# Computed substitutions in a minibinder against a bacterial DinB-like domain protein

The target was a DinB-like domain-containing protein from Bacteria, and the binder was a 73-residue minibinder.

Target sequence: MKIASEKLIQDLVERTRININQVKKFNSLSVEILNQKPGSEKWSILECIEHLNLYGDFYIPEISRSIGKSKTESNATFKSGFLGNYFAKTMLPKEKLNKMKTFKDKNPIGSSLDKTTLQRFLTQQVQLLDLLEKAKMVDLNKTKTAISISKWIKLKLGDTFRVVIYHNDRHMVQANKILQ

Starting binder sequence: SKYSRKALEQMLAGAYQMRKDAAVEKVEEFREKRASGELTKKMRRKLTRKYKRFFRQVRALKRAIRAELRKLQ

Co-folded model of the target and the binder:
């Protein structure tokens, strides 16, 4: 994929704003509805959002660090890396939410997530919008970030933003289908 | 590990497909550059390094996924 860097950033900002607005709508729903599972091995709305929060917990600091250390100047063109393009198409596995037993231990009333999951996501998306703005000043091709499965594997910054935000989009679609 | 076995197996299958697609893309890009008269010695060296780097990254990805799978034994 080859695209103007400004157009890529604009697209990713628009997707992030749409996802922010959707989660604000989820905030009007009861915690009971937000925790309903559509099947025995399918995620609730809050589980979808917490899954995205776990990705953001790794990638937001990693993106911030990489931009802060970058000594590059903006480049008018972004060309996706081969590996990064495959990750952006979401070959990455879903994290196992059932491994979040520390939240269970901290909530003796039950094992369900609550609306603070939504607030964590909204906070992360505001941080992500700030990082997208800062990314205008660096080369999206030459600035590199690690991936969550291995610190030794690097992606172009533009591809890392695509991975995070396309992954947000995918699970947002999944979460919205639960309401339908 | 924070990844399920099924997710890791899907990632590994994806990495194998990635290697196949890159091999096809390499052949096509060399063919295109030759047809356009752009396949100079310098360009051939540049494309060779490009694809060698990508194949190294795919091998590293497969090793990382297999390491995670071993943690689930």
């Amino acid at each position: 994929m080859k695209i103007a860097s400004e157009k890529l950033i604009q697209d990713l900002v628009e997707r992030t704003r749409i996802n922010i607005n959707q989660v604000k709508k989820f905030n009007s729903l009861s915690v009971e509805i937000l925790n309903q599972k559509p099947g025995s091995e399918k995620w609730s709305i809050l589980e979808c959002i917490e899954h995205l929060n776990l990705y953001g917990d790794f990638y937001i600091p990693e993106i911030s660090r990489s931009i802060g250390k970058s000594k590059t100047e903006s480049n008018a063109t972004f060309k996706s890396g081969f590996l990064g393009n495959y990750f952006a198409k979401t070959m990455l596995p879903k994290e196992k939410l059932n491994k979040m037993k520390t939240f269970k231990d901290k909530n003796p009333i039950g094992s369900s997530l609550d609306k603070t999951t939504l607030q964590r996501f909204l906070t992360q998306q505001v941080q992500l919008l700030d990082l997208l703005e800062k990314a205008k000043m660096v080369d999206l091709n030459k600035t590199k970030t690690a991936i969550s499965i291995s610190k030794w594997i690097k992606l172009k910054l533009g591809d890392t933003f695509r991975v995070v935000i396309y992954h947000n989009d995918r699970h947002m679609v999944q979460a919205n289908k639960i309401l339908q | 590990s924070k990844y399920s076995r099924k997710a890791l197996e899907q990632m590994l299958a994806g990495a194998y497909q990635m290697r196949k697609d890159a091999a096809v893309e390499k052949v096509e890009e060399f063919r295109e550059k030759r047809a356009s008269g752009e396949l100079t010695k310098k360009m051939r060296r540049k494309l060779t390094r490009k694809y060698k780097r990508f194949f190294r990254q795919v091998r590293a990805l497969k090793r990382a996924i297999r390491a995670e799978l071993r943690k689930l034994q």

No binding was measured for this document; every structure and every effect described here is a computed prediction.

## 1. Q10N and F54N

After Q10N and F54N, the binder was predicted to show a large gain in affinity over the starting design, and it became the parent. Q10, on helix 1, had no steady contact with the target, whereas N10 rested against target K101. On helix 2, both F54 and its replacement N54 packed against target F82. The modelled pose also shifted: the Y3 side chain gained a hydrogen bond to the backbone of target I149, V58 reached F82, and E25 lost its contact there. These new contacts may account for the gain, but the two substitutions were not separated.

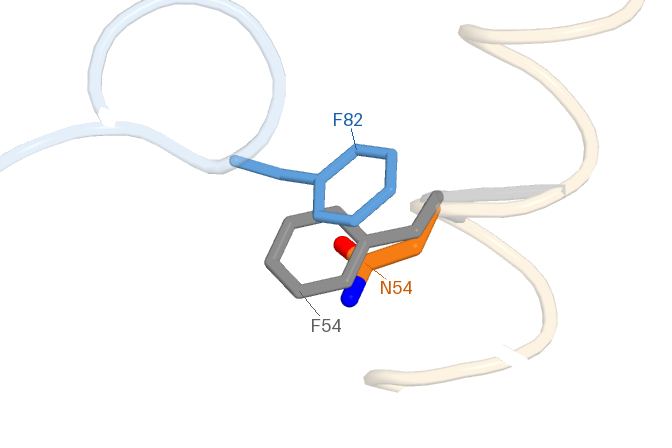
Close-up of F54N with target residue F82, the old binder laid onto the new pose; the old side chain is gray, the new one orange and the target blue. The close-ups each come from a single predicted structure, whose polar contacts are dashed; the discussion ignores those that don't recur across predictions.

## 2. G14F and A64L

Our calculations indicated that G14F with A64L was roughly neutral toward complex formation, so the parent was kept. G14, on helix 1, had made no steady contact; F14 packed against target Y86, F87, T90 and T102. On helix 2, A64 had only grazed target S150 and I153, while L64 packed on W152 and I153. Elsewhere, Y3 lost its hydrogen bonds to target S148 and the I149 backbone, and L61 lost F87. The larger side chains probably bought their contacts at the expense of others.

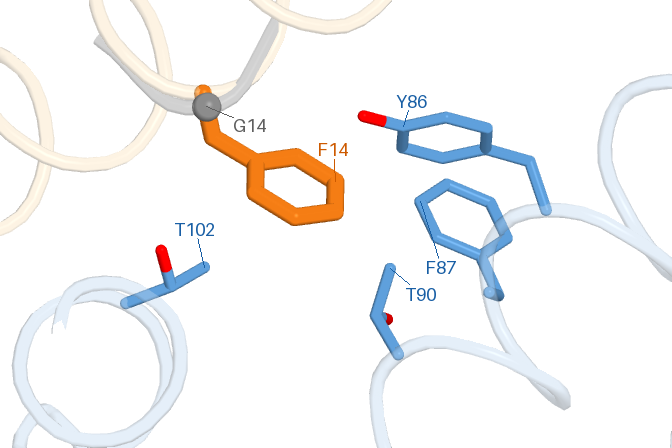
Close-up of G14F with target residues Y86, F87, T90 and T102.

## 3. L8G and A22K

Against the target, the L8G and A22K variant was predicted to perform far worse than the parent, which was retained. Both positions lie on helix 1. L8 had lightly touched target I149, and A22 had packed against F82. The variant gave no reliable modelled complex, so its new contacts cannot be read. A plausible reason is that lysine placed a charge beside the aromatic F82, though glycine also removed the whole leucine side chain, and the pair does not show which mattered more.

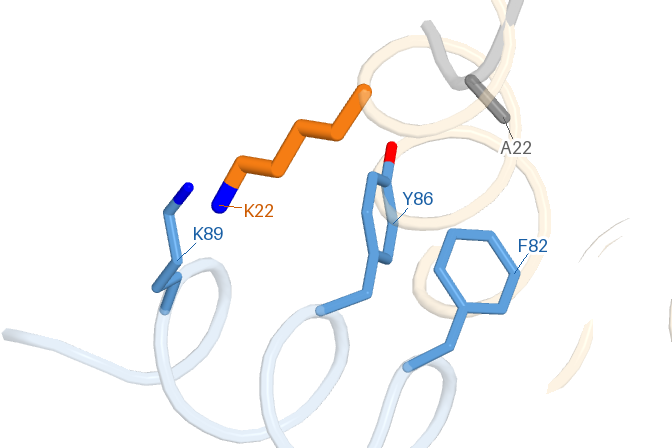
Close-up of A22K with target residues F82, Y86 and K89, the variant laid onto the earlier design's pose.

## 4. A22L and A67R

After A22L and A67R, the binder was expected to show a gain in affinity over the parent, and it was carried forward. At position 22 on helix 1, alanine and leucine both packed against target F82, but leucine offered a larger nonpolar surface, which may have helped. A67, on helix 2, had no steady contact; R67 made only slight contact with target W152. M11 lost its packing on I149. Because the substitutions were made together, the gain cannot be assigned to L22 alone.

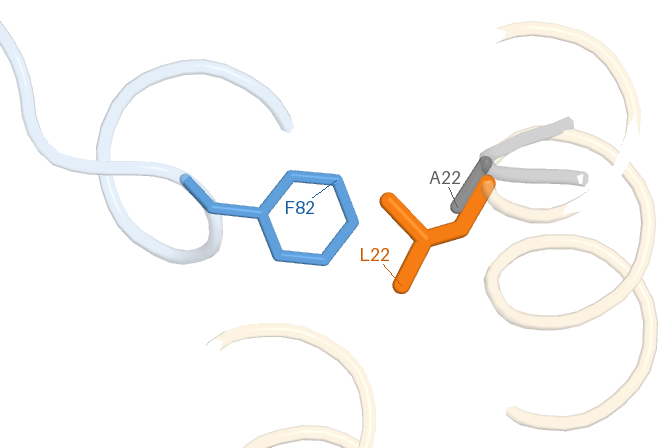
Close-up of A22L with target residue F82.

## 5. A64V

Our calculations indicated that A64V was about neutral toward complex formation with the target, and the parent stayed unchanged. On helix 2, A64 made light contact with target S150 and I153. V64 packed more fully on both and also reached I149. This substitution was made alone, so the result belongs to valine: extra nonpolar contact here brought no clear predicted benefit, and the contacts do not explain why.

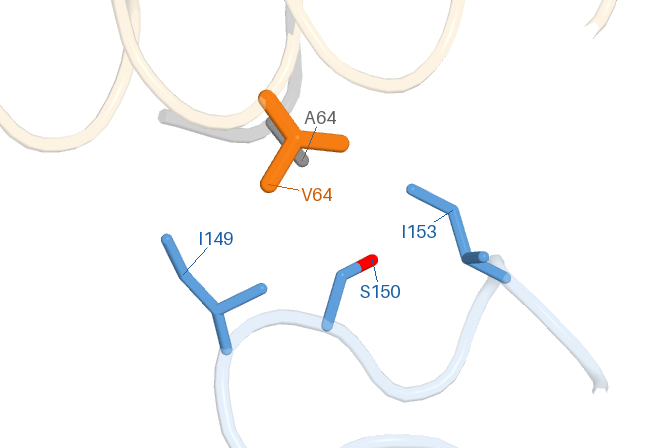
Close-up of A64V with target residues I149, S150 and I153.

## 6. G14Y

Against the target, the G14Y variant was predicted to perform better than the parent, and it became the new parent. G14 had made no steady contact from helix 1. Y14 packed against target Y86, F87, T90 and F103, and formed a hydrogen bond to T90. Tyrosine combines an aromatic ring with a polar hydroxyl, which plausibly suits this mix of aromatic residues and threonine. As a single substitution, it carries the predicted gain by itself.

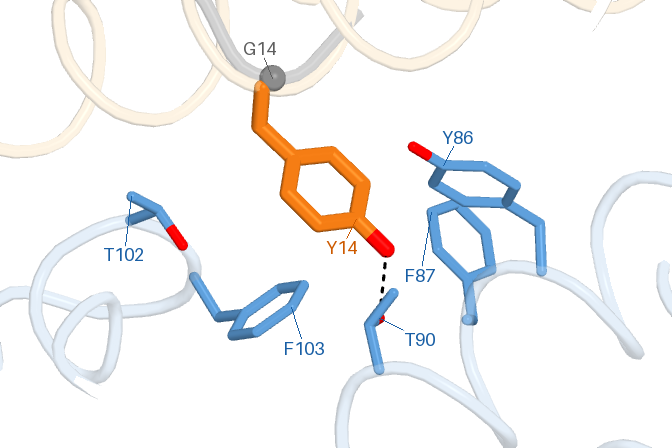
Close-up of G14Y with target residues Y86, F87, T90, T102 and F103.

## 7. N10Q and D21I

After N10Q and D21I, the binder was predicted to show a loss in affinity relative to the parent, which was kept. On helix 1, N10 had packed on target K101, while Q10 packed on P93. D21 had both packed on and hydrogen-bonded to target Y86; I21 kept the packing and added F82, but could not replace the hydrogen bond. The pose shifted, Y14 lost F87 and its bond to T90, and Q57 gained a hydrogen bond to the K154 backbone. Loss of polar pairing may have contributed, but the effects of the two substitutions were not isolated.

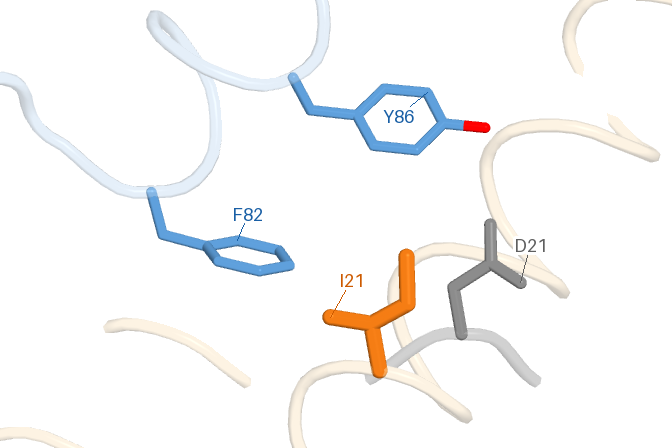
Close-up of D21I with target residues F82 and Y86.

## 8. Y14A and Y16K

Our calculations indicated that Y14A with Y16K strongly disfavored complex formation with the target, so the parent stayed in place. Y14 had packed against target Y86, F87, T90 and F103 and hydrogen-bonded to T90. A14 kept only a faint contact with Y86. Position 16, also on helix 1, had no steady target contact as either tyrosine or lysine. M11 regained packing on I149. Losing the ring and hydroxyl at position 14 is the likelier cause, although Y16K was not tested separately.

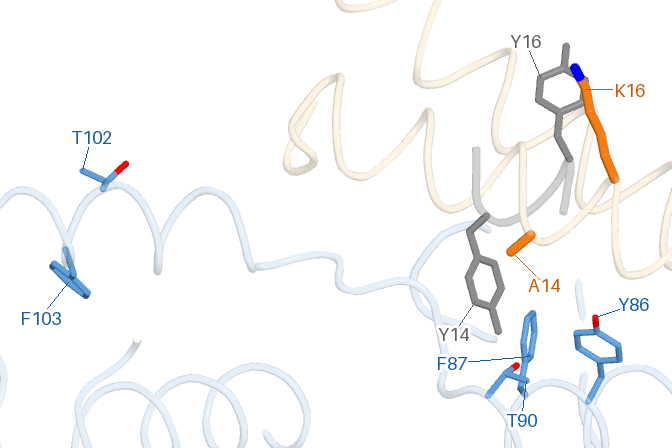
Close-up of Y14A and Y16K with target residues Y86, F87, T90, T102 and F103.

## 9. D21K and A64V

Against the target, the D21K and A64V variant was predicted to perform far worse than the parent, which remained in use. D21 had packed on and hydrogen-bonded to target Y86; K21 made only slight contact with it. V64 again packed on target I149, S150 and I153. The pose shifted and M18 lost F87. Since A64V alone had been about neutral in an earlier parent, the reversal of charge at position 21 is the more likely source of the loss.

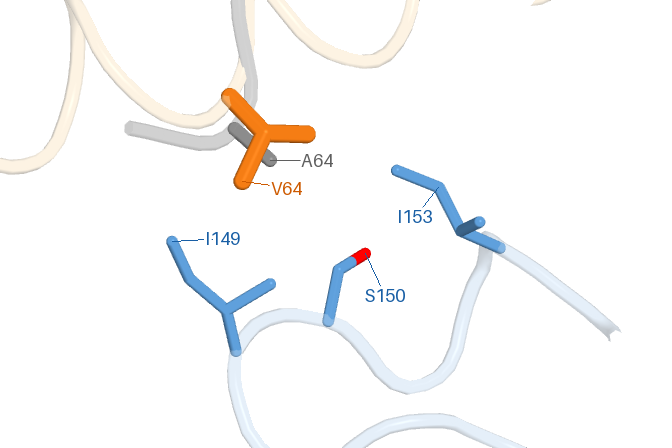
Close-up of A64V with target residues I149, S150 and I153.

## 10. D21N and L22K

After D21N and L22K, the binder was expected to show a loss in affinity relative to the parent, which was not replaced. N21 kept a hydrogen bond to target Y86 but lost the packing D21 had made. K22 still packed on F82, as L22 had, and Q57 gained contact with F82 as the pose shifted. The loss is consistent with removing an acidic charge and adding a basic one on this face of helix 1, but the pair leaves their shares unresolved.

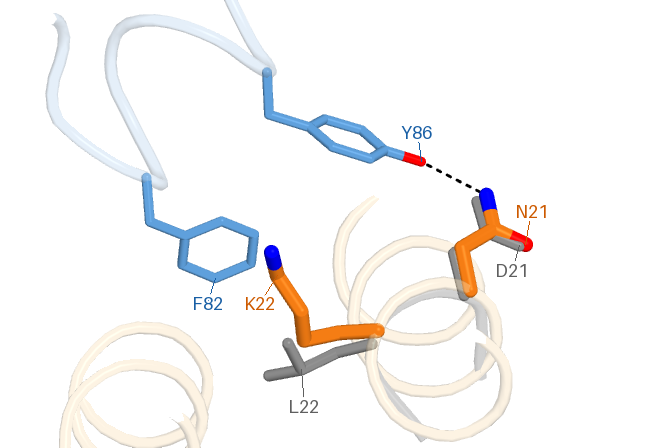
Close-up of D21N and L22K with target residues F82 and Y86, the old binder laid onto the new pose.

## 11. A60V and L61M

Our calculations indicated that A60V with L61M disfavored complex formation with the target, and the parent was kept. On helix 2, A60 had lightly touched target I153, and V60 packed on it more fully. L61 and M61 both packed on target F87 and I153. The pose shifted, but the listed contacts were kept or enlarged, so they do not explain the predicted loss.

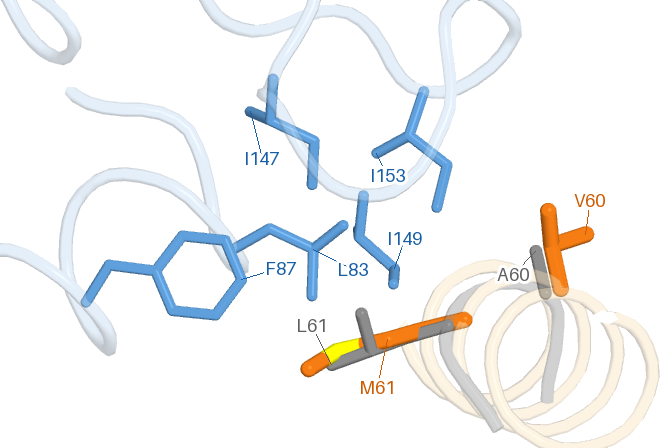
Close-up of L61M and A60V with target residues L83, F87, I147, I149 and I153.

## 12. A64T and I65P

Against the target, the A64T and I65P variant was predicted to perform far worse than the parent, which was retained. A64 had grazed target S150 and I153; T64 grazed I149 instead. I65 had lightly touched I149, and P65 made no steady contact. The pose shifted, and Y3 lost its packing on I149 and its hydrogen bonds to the backbones of S148 and I149. Proline commonly disrupts helices, a plausible cause within helix 2, though threonine changed alongside it.

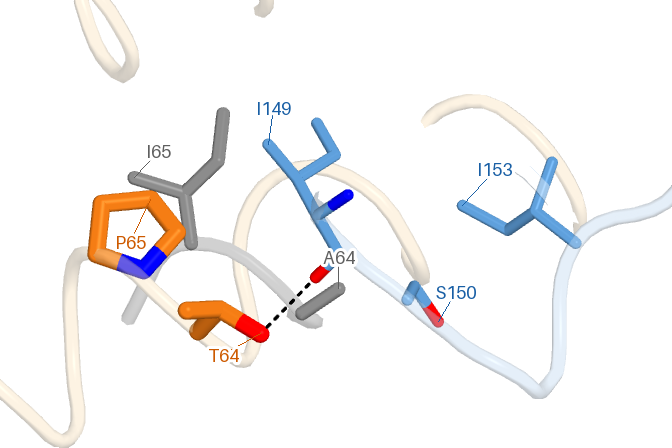
Close-up of A64T and I65P with target residues I149, S150 and I153.

## 13. A64G and I65E

After A64G and I65E, the binder was predicted to show a large loss in affinity relative to the parent, which stayed as it was. A64 and I65 had made only light contacts, the first with target S150 and I153, the second with I149. No dependable complex was modelled for the variant, leaving its contacts unknown. Glutamate replaced a nonpolar side chain with a charged one near I149, which may have been unfavorable, but glycine's share cannot be separated.

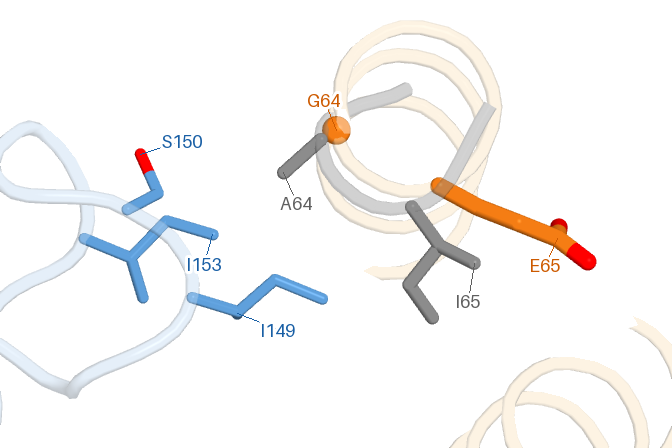
Close-up of A64G and I65E with target residues I149, S150 and I153, the variant laid onto the earlier design's pose.

## 14. Q57M

Our calculations indicated that Q57M was about neutral toward complex formation with the target, so the parent did not change. From helix 2, Q57 packed on target L83. M57 kept that contact and added F82. Both side chains are long enough to cover L83, which may be why the swap was tolerated; the added contact brought no clear predicted gain.

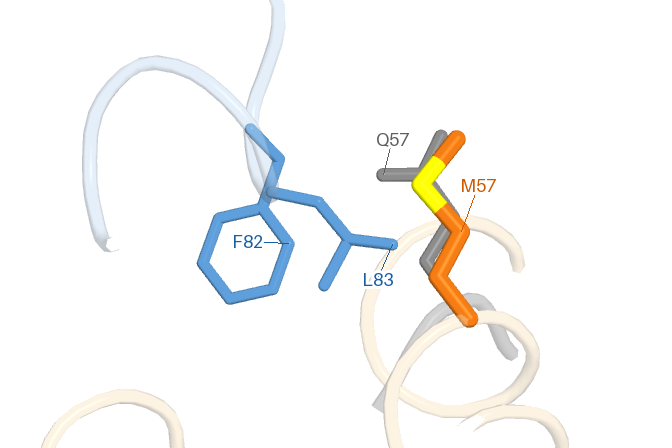
Close-up of Q57M with target residues F82 and L83.

## 15. A7S and N10Q

Against the target, the A7S and N10Q variant was predicted to perform about on par with the parent, which was kept. On helix 1, A7 had no steady contact, while S7 lightly touched target K104. N10 and Q10 both packed on target K101. The two amides are chemically alike, which fits the small combined effect. It also makes N10Q a less likely main cause of the loss seen with D21I.

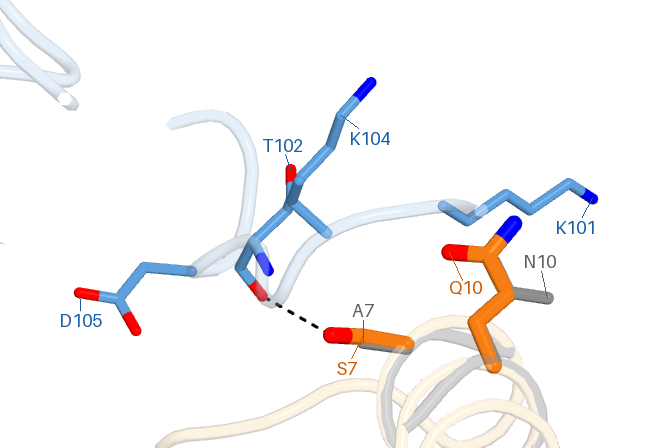
Close-up of N10Q and A7S with target residues K101, T102, K104 and D105.

## 16. Q17A and L61R

After Q17A and L61R, the binder was expected to show a large loss in affinity relative to the parent, which was retained. Q17, on helix 1, had lightly touched target Y86. L61, on helix 2, had packed on target F87 and I153. The variant yielded no trustworthy modelled complex. Placing a charged arginine against a nonpolar patch is the likelier problem, though Q17A was not tested alone.

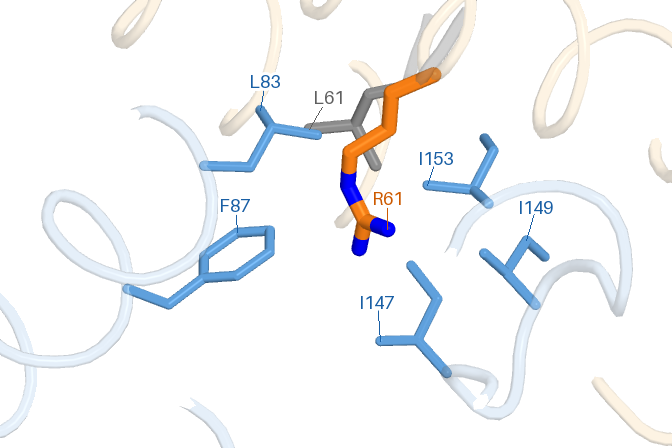
Close-up of L61R with target residues L83, F87, I147, I149 and I153.

## The overall best design

The best design was the parent established by G14Y, which also carried Q10N, F54N, A22L and A67R. It was predicted to bind far better than the starting design.

Final binder sequence: SKYSRKALENMLAYAYQMRKDLAVEKVEEFREKRASGELTKKMRRKLTRKYKRNFRQVRALKRAIRRELRKLQ

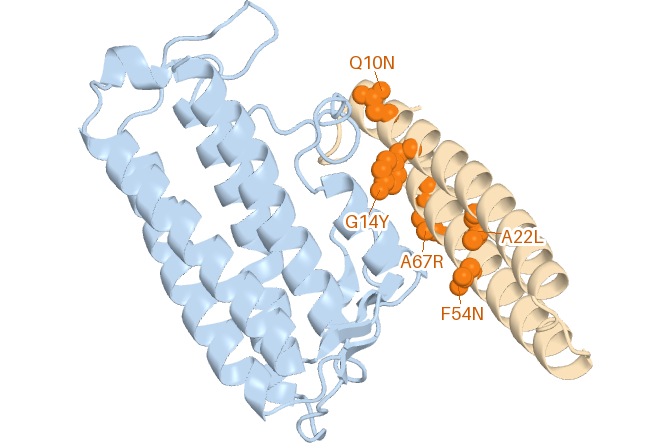
The whole final complex, with the target in pale blue, the binder in pale orange and the side chains that differ from the start as orange spheres.

## What this target wants from a binder

The predictions favor a helix 1 that meets target F82, Y86, F87 and T90 with mixed chemistry. Position 14 has the clearest lesson: tyrosine, with its ring and hydroxyl, improved on glycine by itself, whereas alanine accompanied a large loss. Position 21 favors aspartate beside Y86; isoleucine, lysine and asparagine all came with losses, though always in pairs. Position 22 appears to favor leucine against F82, and lysine there is best avoided, again with the doubt that paired substitutions leave.

On helix 2, position 61 favors leucine against F87 and I153. Arginine accompanied a large loss and methionine a smaller one, neither in isolation. Isoleucine is the safer choice at position 65, since proline and glutamate each appeared in a much weaker variant. Position 64 tolerated valine, but filling it gave no clear gain. Position 57 accepted glutamine or methionine, and position 10 seemed to accept either amide near K101.

Y3, M11, M18 and E68 also touched the target in the final model, but were never varied, so their importance remains untested. More contact was not a reliable guide to a better prediction: side chains had to suit their surroundings without costing contacts elsewhere.